User: The target is a single-stranded DNA-binding protein from the PVC group.

Target sequence: MASLNKVYLIGNLTRKPELRYTPSGTPVAEFGLAVNRHYTTSGGEKRRDTCFVEVTVWRNKAELCYEHLDKGSPIFIEGRLELDTWETRNGERRSKLRVVADNLQLLSKNDKRNSDDDADMDYDEVDEEQKED

Starting nanobody, numbered sequentially: EVQLVESGGGLVQPGGSLRLSCAASGSTISKYRVAWYRQAPGKGRELVAGILIKGGTFYADSVKGRFTISRDNAKNTLYLQMNSLRPEDTAVYYCAFTDTSWNSNDGKDYWGQGTLVTVSS

Predicted structure:
Amino acid sequence: MASLNKVYLIGNLTRKPELRYTPSGTPVAEFGLAVNRHYTTSGGEKRRDTCFVEVTVWRNKAELCYEHLDKGSPIFIEGRLELDTWETRNGERRSKLRVVADNLQLLSKNDKRNSDDDADMDYDEVDEEQKED
Amino acid sequence: EVQLVESGGGLVQPGGSLRLSCAASGSTISKYRVAWYRQAPGKGRELVAGILIKGGTFYADSVKGRFTISRDNAKNTLYLQMNSLRPEDTAVYYCAFTDTSWNSNDGKDYWGQGTLVTVSS
């Protein structure tokens, strides 16, 4: 029986990650992600849509998100969809998709030094970390 | 390699205090997310308290206000001050250092051997 549930996203955080711990001590972080889509209409006009997604991160990477990310931070996410389902007080069934991250990668914030989009990809290399011997 | 040695456990009456220490060698404590865990007989291991790499502290609800985690980078040592001890705090206490790299699929954990704390009248 074959199945696949994978999502890849690049976007910007809509808020500072909220960090909490389960009773057993497992870290979990939650935040929103804004994912833009750029397209051109049949009339040649350029448009932008934004998709908003809730992201959950577990374990050590949850703490990393809390420490390193803020509203507006760009991030790459590899994860999976999970559906949360519950009933309201009126007995109505509600559901919400969220992305649970399997892997994440910090991306560079836009560098004001030069502001063209390619410069973000060029800037920076900080020198390599000094290695232990 | 990172090596961790806990000390300071023992037998204490309810309401008493103990201070646990975790001495690290083989790397510097400031590079890691550091934490204390405990495991009571027949139960799973649970988080007690920790310090994130950037210094934020966190505590299990069951120990807030009674336990204080701290570290001394110059001595390369992690501490847990335990006050107002209760019988339910009885457990083996472990220190753990976690390498929290973004490039790792999961963080590498380093664990000590544990120190027993018994709270009993």

All structures and binding outcomes here are computational estimates, and none has been measured.

What happens on mutating the nanobody's lysine 54 to serine, threonine 100 to arginine and serine 101 to aspartate?

Expert: The design is predicted to bind far worse, with no reliable pose. Originally, Lys54 hydrogen-bonds to target Glu67, Thr100 rests against target Asn60 and Leu64, and Ser101 grazes Leu64. The mutations' separate effects are unknown.

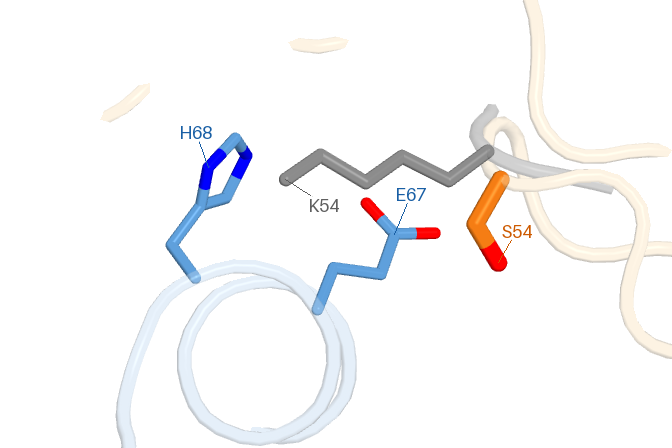
Lysine 54 to serine near Glu67 and His68, with the old side chain gray, the new one orange and target residues blue. In every panel, a dashed line is a polar contact in that particular model; only those that persist from model to model count as bonds in the text.

User: What about phenylalanine 58 to tyrosine, tryptophan 102 to tyrosine and serine 104 to glutamine?

Expert: The modelled interface deteriorates sharply, leaving the docking uncertain. Phe58 normally meets target Tyr21, while Trp102 covers target Leu64, Cys65, His68, Leu104 and Leu106. A smaller ring may fill that largely hydrophobic patch poorly.

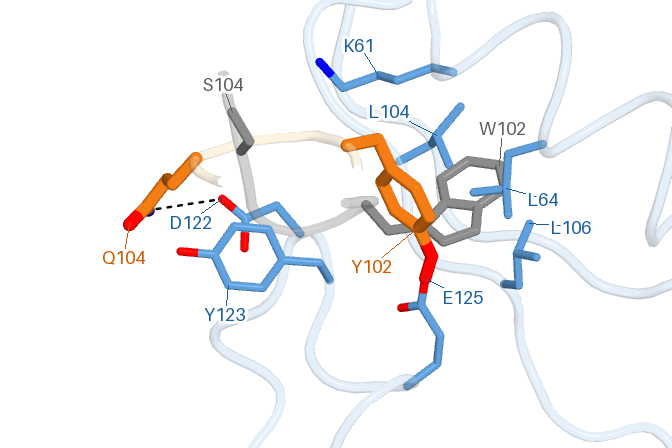
Tryptophan 102 to tyrosine and serine 104 to glutamine, with target Lys61, Leu64, Leu104 and Leu106.

User: And arginine 33 to asparagine, threonine 98 to valine and glycine 107 to leucine?

Expert: This ranks much worse and has no dependable placement. Neutral asparagine cannot reproduce Arg33's salt bridge to target Glu63, a plausible cost. The other two original residues only brush target Asn60.

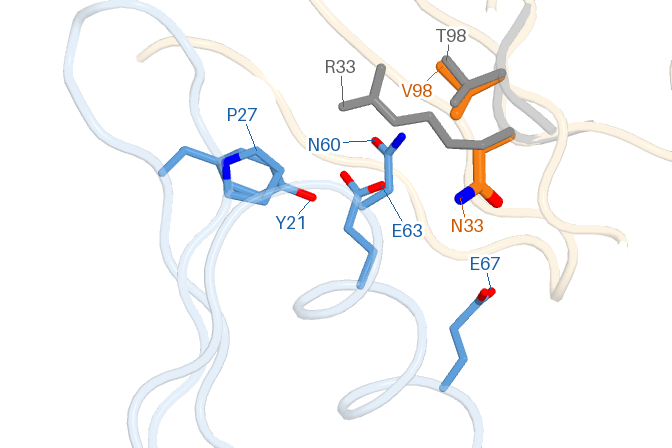
Arginine 33 to asparagine and threonine 98 to valine, overlaid on the earlier pose near target Asn60 and Glu63.

User: Suppose we change leucine 52 to valine, isoleucine 53 to proline and lysine 54 to threonine?

Expert: The modelled interaction gets far weaker, without a credible pose. This CDR2 stretch normally holds target Glu67 through backbone hydrogen bonds, with Leu52 lying against target Glu63, Tyr66 and Glu67. Shorter side chains may lose that fit.

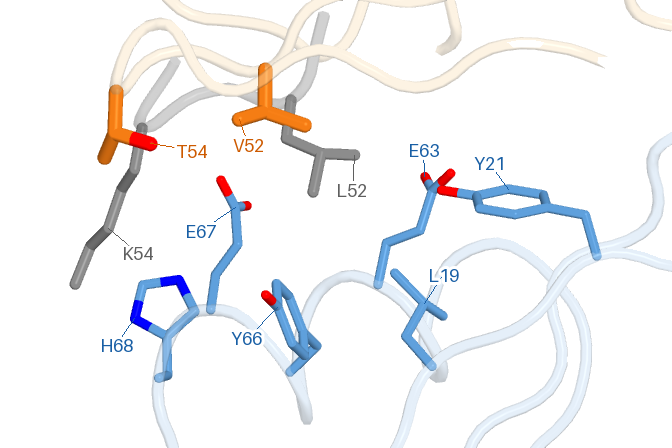
Leucine 52 to valine and lysine 54 to threonine, overlaid on the earlier pose near target Glu63, Tyr66 and Glu67.

User: How about leucine 52 to isoleucine, glycine 55 to leucine and phenylalanine 58 to isoleucine?

Expert: Affinity is expected to fall steeply, and no clear binding arrangement emerges. Leu52 branches differently as isoleucine, bulk replaces Gly55 beside target Glu67, and the ring facing target Tyr21 disappears. Any of these could matter.

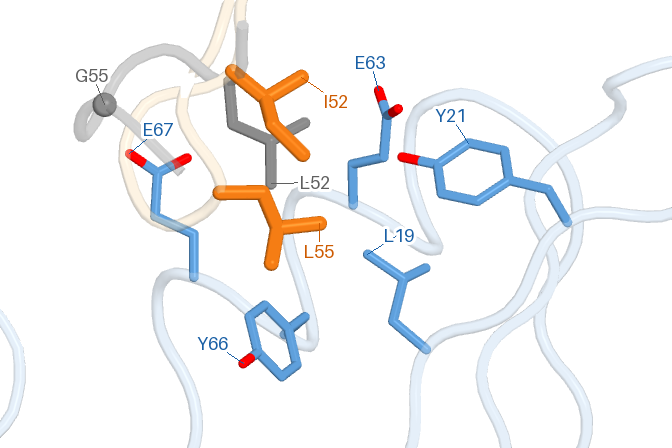
Leucine 52 to isoleucine and glycine 55 to leucine, with target Tyr21, Tyr66 and Glu67.

User: What does glycine 107 to proline do?

Expert: It is predicted to bind better and becomes the working design. Where glycine only skims target Asn60, proline's ring sits against it. Proline may also stiffen CDR3, lowering the cost of ordering the loop.

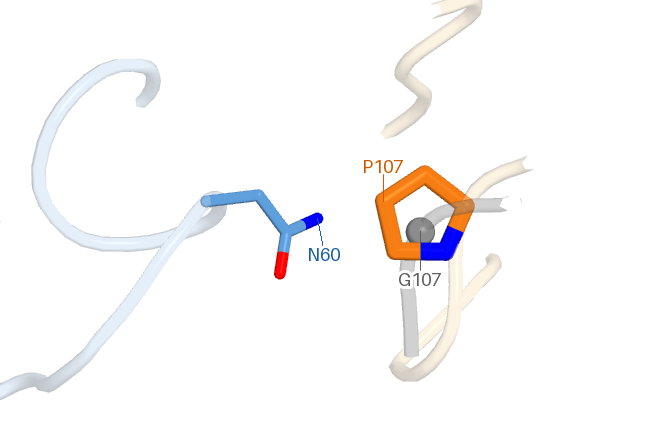
Glycine 107 to proline beside target Asn60.

User: What if we add isoleucine 53 to proline, threonine 100 to leucine and serine 101 to asparagine?

Expert: The modelled interface improves, so all three enter the working design. Leu100 reaches target Leu64 as well as Asn60, plausibly adding hydrophobic contact. Pro53 trades a backbone hydrogen bond to target Glu67 for close packing, and Asn101 just grazes Leu64. The gain, which cannot be assigned to one mutation, comes despite binder Asn105 losing its hydrogen bond to target Lys61.

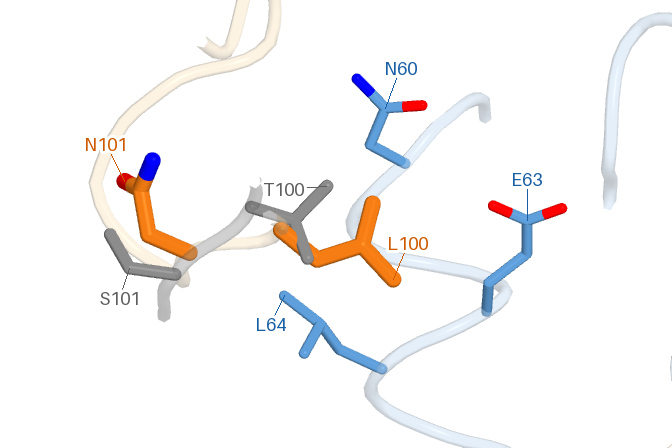
Threonine 100 to leucine and serine 101 to asparagine, with target Asn60, Glu63 and Leu64.

User: And arginine 33 to lysine, proline 53 to arginine and proline 107 to tryptophan?

Expert: That ranks far below the working design. Lys33 keeps the salt bridge to target Glu63, Arg53 adds one to target Glu67, and Trp107 reaches target Leu64. However, the nanobody shifts, losing Leu52's contact with Glu67 and the backbone hydrogen bonds of Lys54 and Trp102. The new contacts apparently cannot compensate.

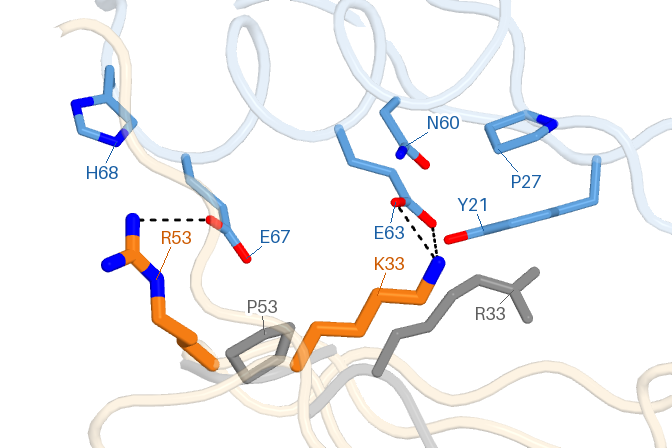
Arginine 33 to lysine and proline 53 to arginine, with target Glu63 and Glu67.

User: What about glycine 56 to serine, aspartate 99 to glutamate and aspartate 109 to glutamate?

Expert: Together they are expected to enhance affinity, and they join the working design. None of these positions had a stable target contact. Now Ser56 brushes target Tyr66 and Glu99 brushes target Asn60, while Glu109 still makes no lasting contact. Such light touches do not explain the gain.

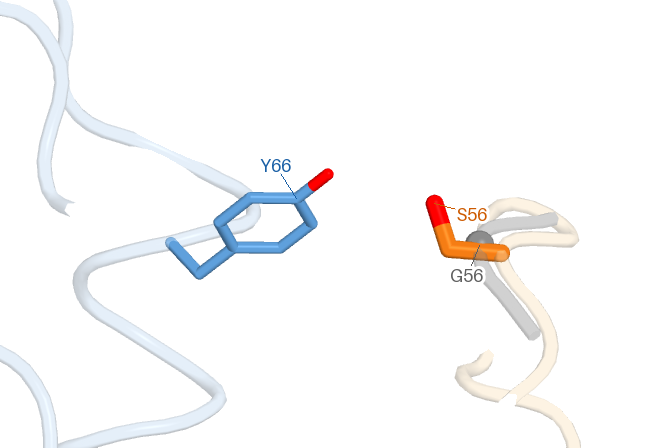
Glycine 56 to serine beside target Tyr66.

User: How does leucine 52 to asparagine fare?

Expert: The modelled interaction becomes much weaker. Asn52 hydrogen-bonds to target Tyr21 but gives up leucine's packing against target Glu63, Tyr66 and Glu67. As this mutation stands alone, it suggests that a well-fitted nonpolar side chain is worth more here than a hydrogen bond.

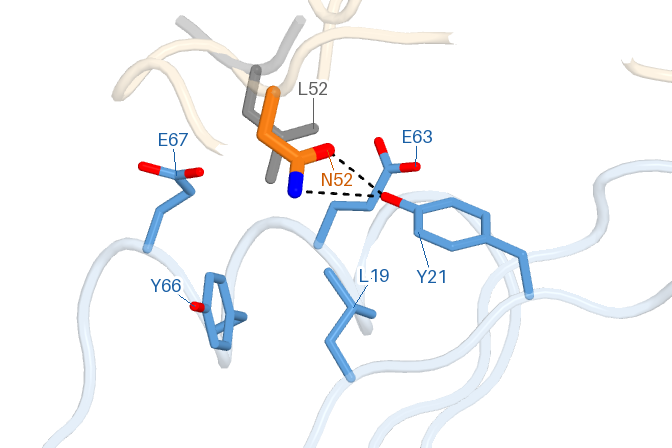
Leucine 52 to asparagine, with target Tyr21, Glu63, Tyr66 and Glu67.

User: And leucine 52 to aspartate, asparagine 101 to glutamine and aspartate 106 to phenylalanine?

Expert: Predicted binding is far worse, with no trustworthy pose. Aspartate would put negative charge near target Glu63 and Glu67, probably unfavorably. The other mutations may disturb CDR3, where Asn101's backbone now bonds to target Asn60 and Asp106 skims target Arg59.

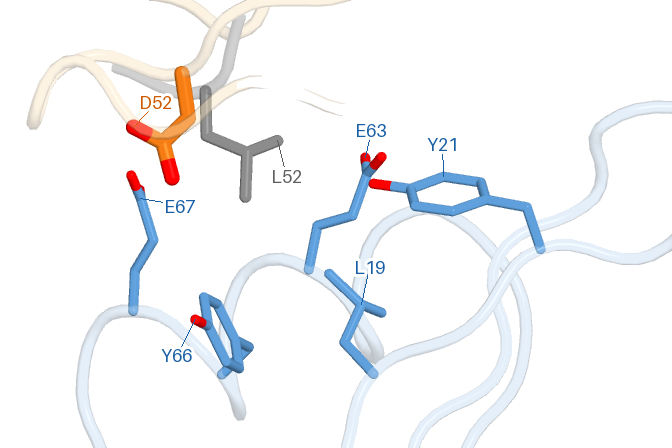
Leucine 52 to aspartate, overlaid on the earlier pose near target Glu63, Tyr66 and Glu67.

User: What follows from proline 53 to glycine, glutamate 99 to phenylalanine and leucine 100 to arginine?

Expert: The design ranks worse. Arg100 keeps leucine's contacts and forms salt bridges with target Glu63, Glu67 and Asp120, while Phe99 grazes target Asp118. Gly53 swaps packing against Glu67 for a backbone hydrogen bond. Yet the pose moves and binder Lys54 loses its bond to Glu67's backbone, so complementary charge seems insufficient.

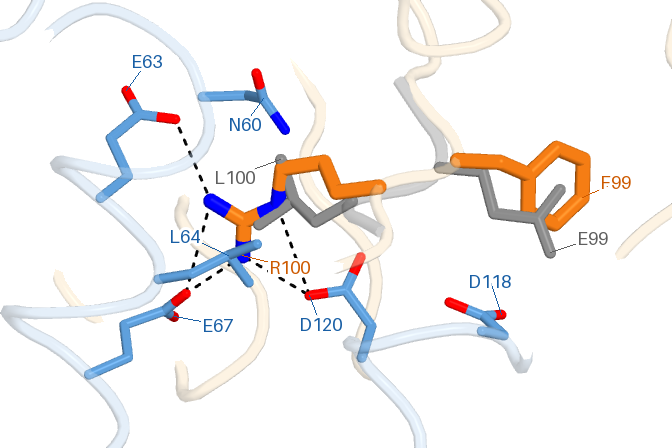
Leucine 100 to arginine and glutamate 99 to phenylalanine, with the old binder overlaid on the new pose near target Glu63, Glu67 and Asp120.

User: Consider proline 53 to valine, leucine 100 to tyrosine and tryptophan 102 to leucine.

Expert: The modelled interface deteriorates greatly. Val53 and Tyr100 hydrogen-bond to target Glu67 and Glu63 respectively, but Leu102 retains only Leu64 and Leu106 of tryptophan's target patch. Binder residues 101, 102, 104 and 105 lose their backbone bonds to the target, suggesting that the large ring helps seat CDR3.

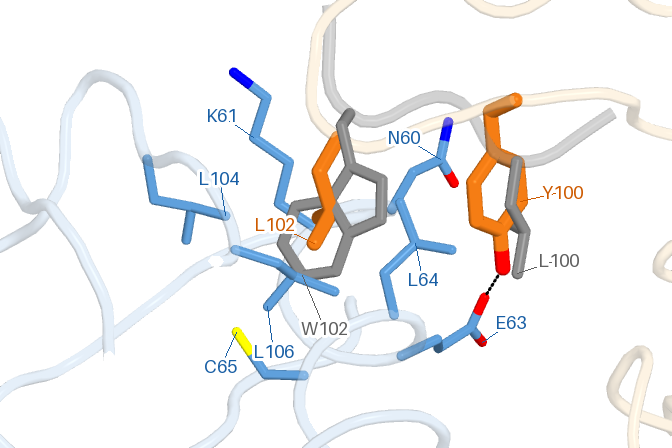
Tryptophan 102 to leucine and leucine 100 to tyrosine, with target Glu63, Leu64, Leu104 and Leu106.

User: What about proline 53 to tyrosine alone?

Expert: It is expected to reduce affinity. Tyr53 reaches target Leu64, and the backbones of binder residues 53, 55 and 56 bond to target Glu67. However, Lys54 loses its bond to Glu67's backbone, Leu100 leaves target Asn60, and Trp102 loses its bond to target Lys61. Compact proline may let both loops sit better.

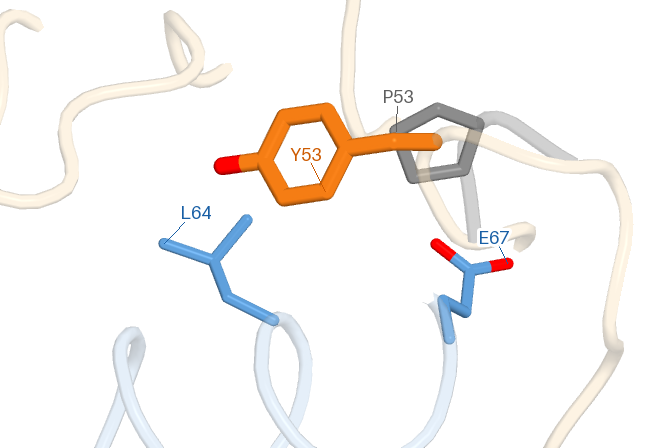
Proline 53 to tyrosine, with target Leu64 and Glu67.

User: And glycine 55 to histidine, phenylalanine 58 to lysine and tryptophan 102 to leucine?

Expert: This is predicted to bind much worse, and its placement is unresolved. Histidine adds bulk near target Glu67, while the rings meeting target Tyr21 and the Leu64 patch both disappear, probably sacrificing hydrophobic contact.

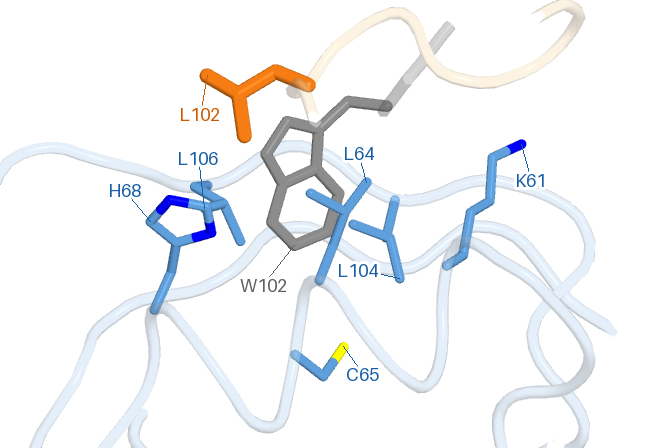
Tryptophan 102 to leucine, with target Leu64, Cys65, His68, Leu104 and Leu106.

User: What happens with phenylalanine 58 to leucine, leucine 100 to proline and serine 104 to glycine?

Expert: The modelled interaction weakens greatly. Leu58 still meets target Tyr21, but Pro100 leaves target Asn60 and hardly reaches target Leu64, while Gly104 lacks serine's backbone bond to Asn60. Binder Pro53 and Lys54 also lose contacts with target Glu67, so a distorted CDR3 may unsettle the wider interface.

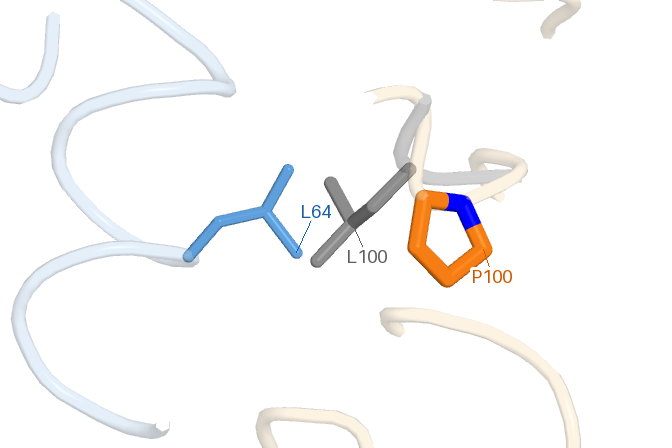
Leucine 100 to proline near target Leu64, with the old binder overlaid on the new pose.

User: How about proline 53 to serine, tryptophan 102 to leucine and serine 104 to asparagine?

Expert: It ranks far worse. Ser53's backbone bonds to target Glu67, and Leu102 keeps the target's leucines but misses Cys65 and His68. Asn104 makes no lasting contact, CDR3's backbone bonds to target Arg59, Asn60 and Lys61 vanish, and Pro107 leaves Asn60. Tryptophan again looks important, although its replacement is never tested alone.

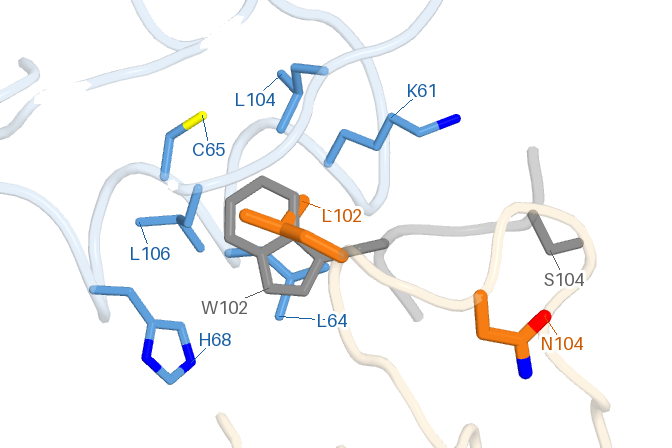
Tryptophan 102 to leucine and serine 104 to asparagine, with target Lys61, Leu64, Cys65 and His68.

User: Which design is best overall, and what does this target want?

Expert: The best is the working design carrying Pro53, Ser56, Glu99, Leu100, Asn101, Pro107 and Glu109. It is predicted to bind far better than the start, with a confidently modelled interface.

Its sequence: EVQLVESGGGLVQPGGSLRLSCAASGSTISKYRVAWYRQAPGKGRELVAGILPKGSTFYADSVKGRFTISRDNAKNTLYLQMNSLRPEDTAVYYCAFTELNWNSNDPKEYWGQGTLVTVSS

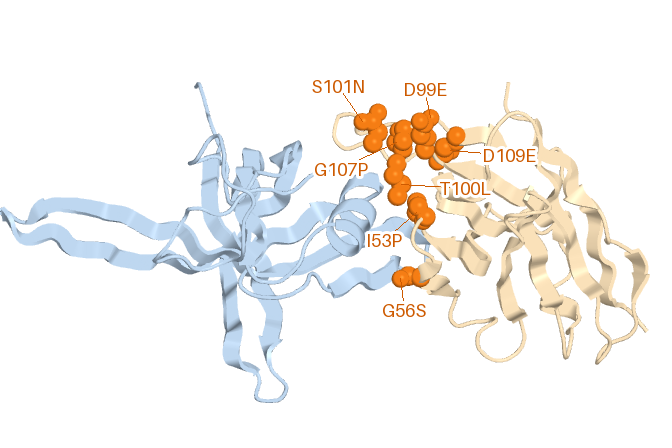
The final complex, with the target pale blue, the binder pale orange and side chains differing from the start as orange spheres.

The predictions favor a nanobody that holds the target's helical stretch from Asn60 to His68 with two loops. In CDR3, they favor a large aromatic, Trp102, over the target's leucine-rich patch, nonpolar Leu100 against target Asn60 and Leu64, and Pro107 against Asn60, with backbone hydrogen bonds to target Arg59, Asn60 and Lys61. In CDR2, they favor nonpolar Leu52, compact Pro53 and hydrogen-bonding Lys54 around target Glu67, with Phe58 against target Tyr21. Positively charged Arg33 in CDR1 pairs with target Glu63.

They disfavor asparagine at binder position 52 and tyrosine at 53 and, less certainly, smaller residues at 102 or extra salt bridges that come with a shifted pose.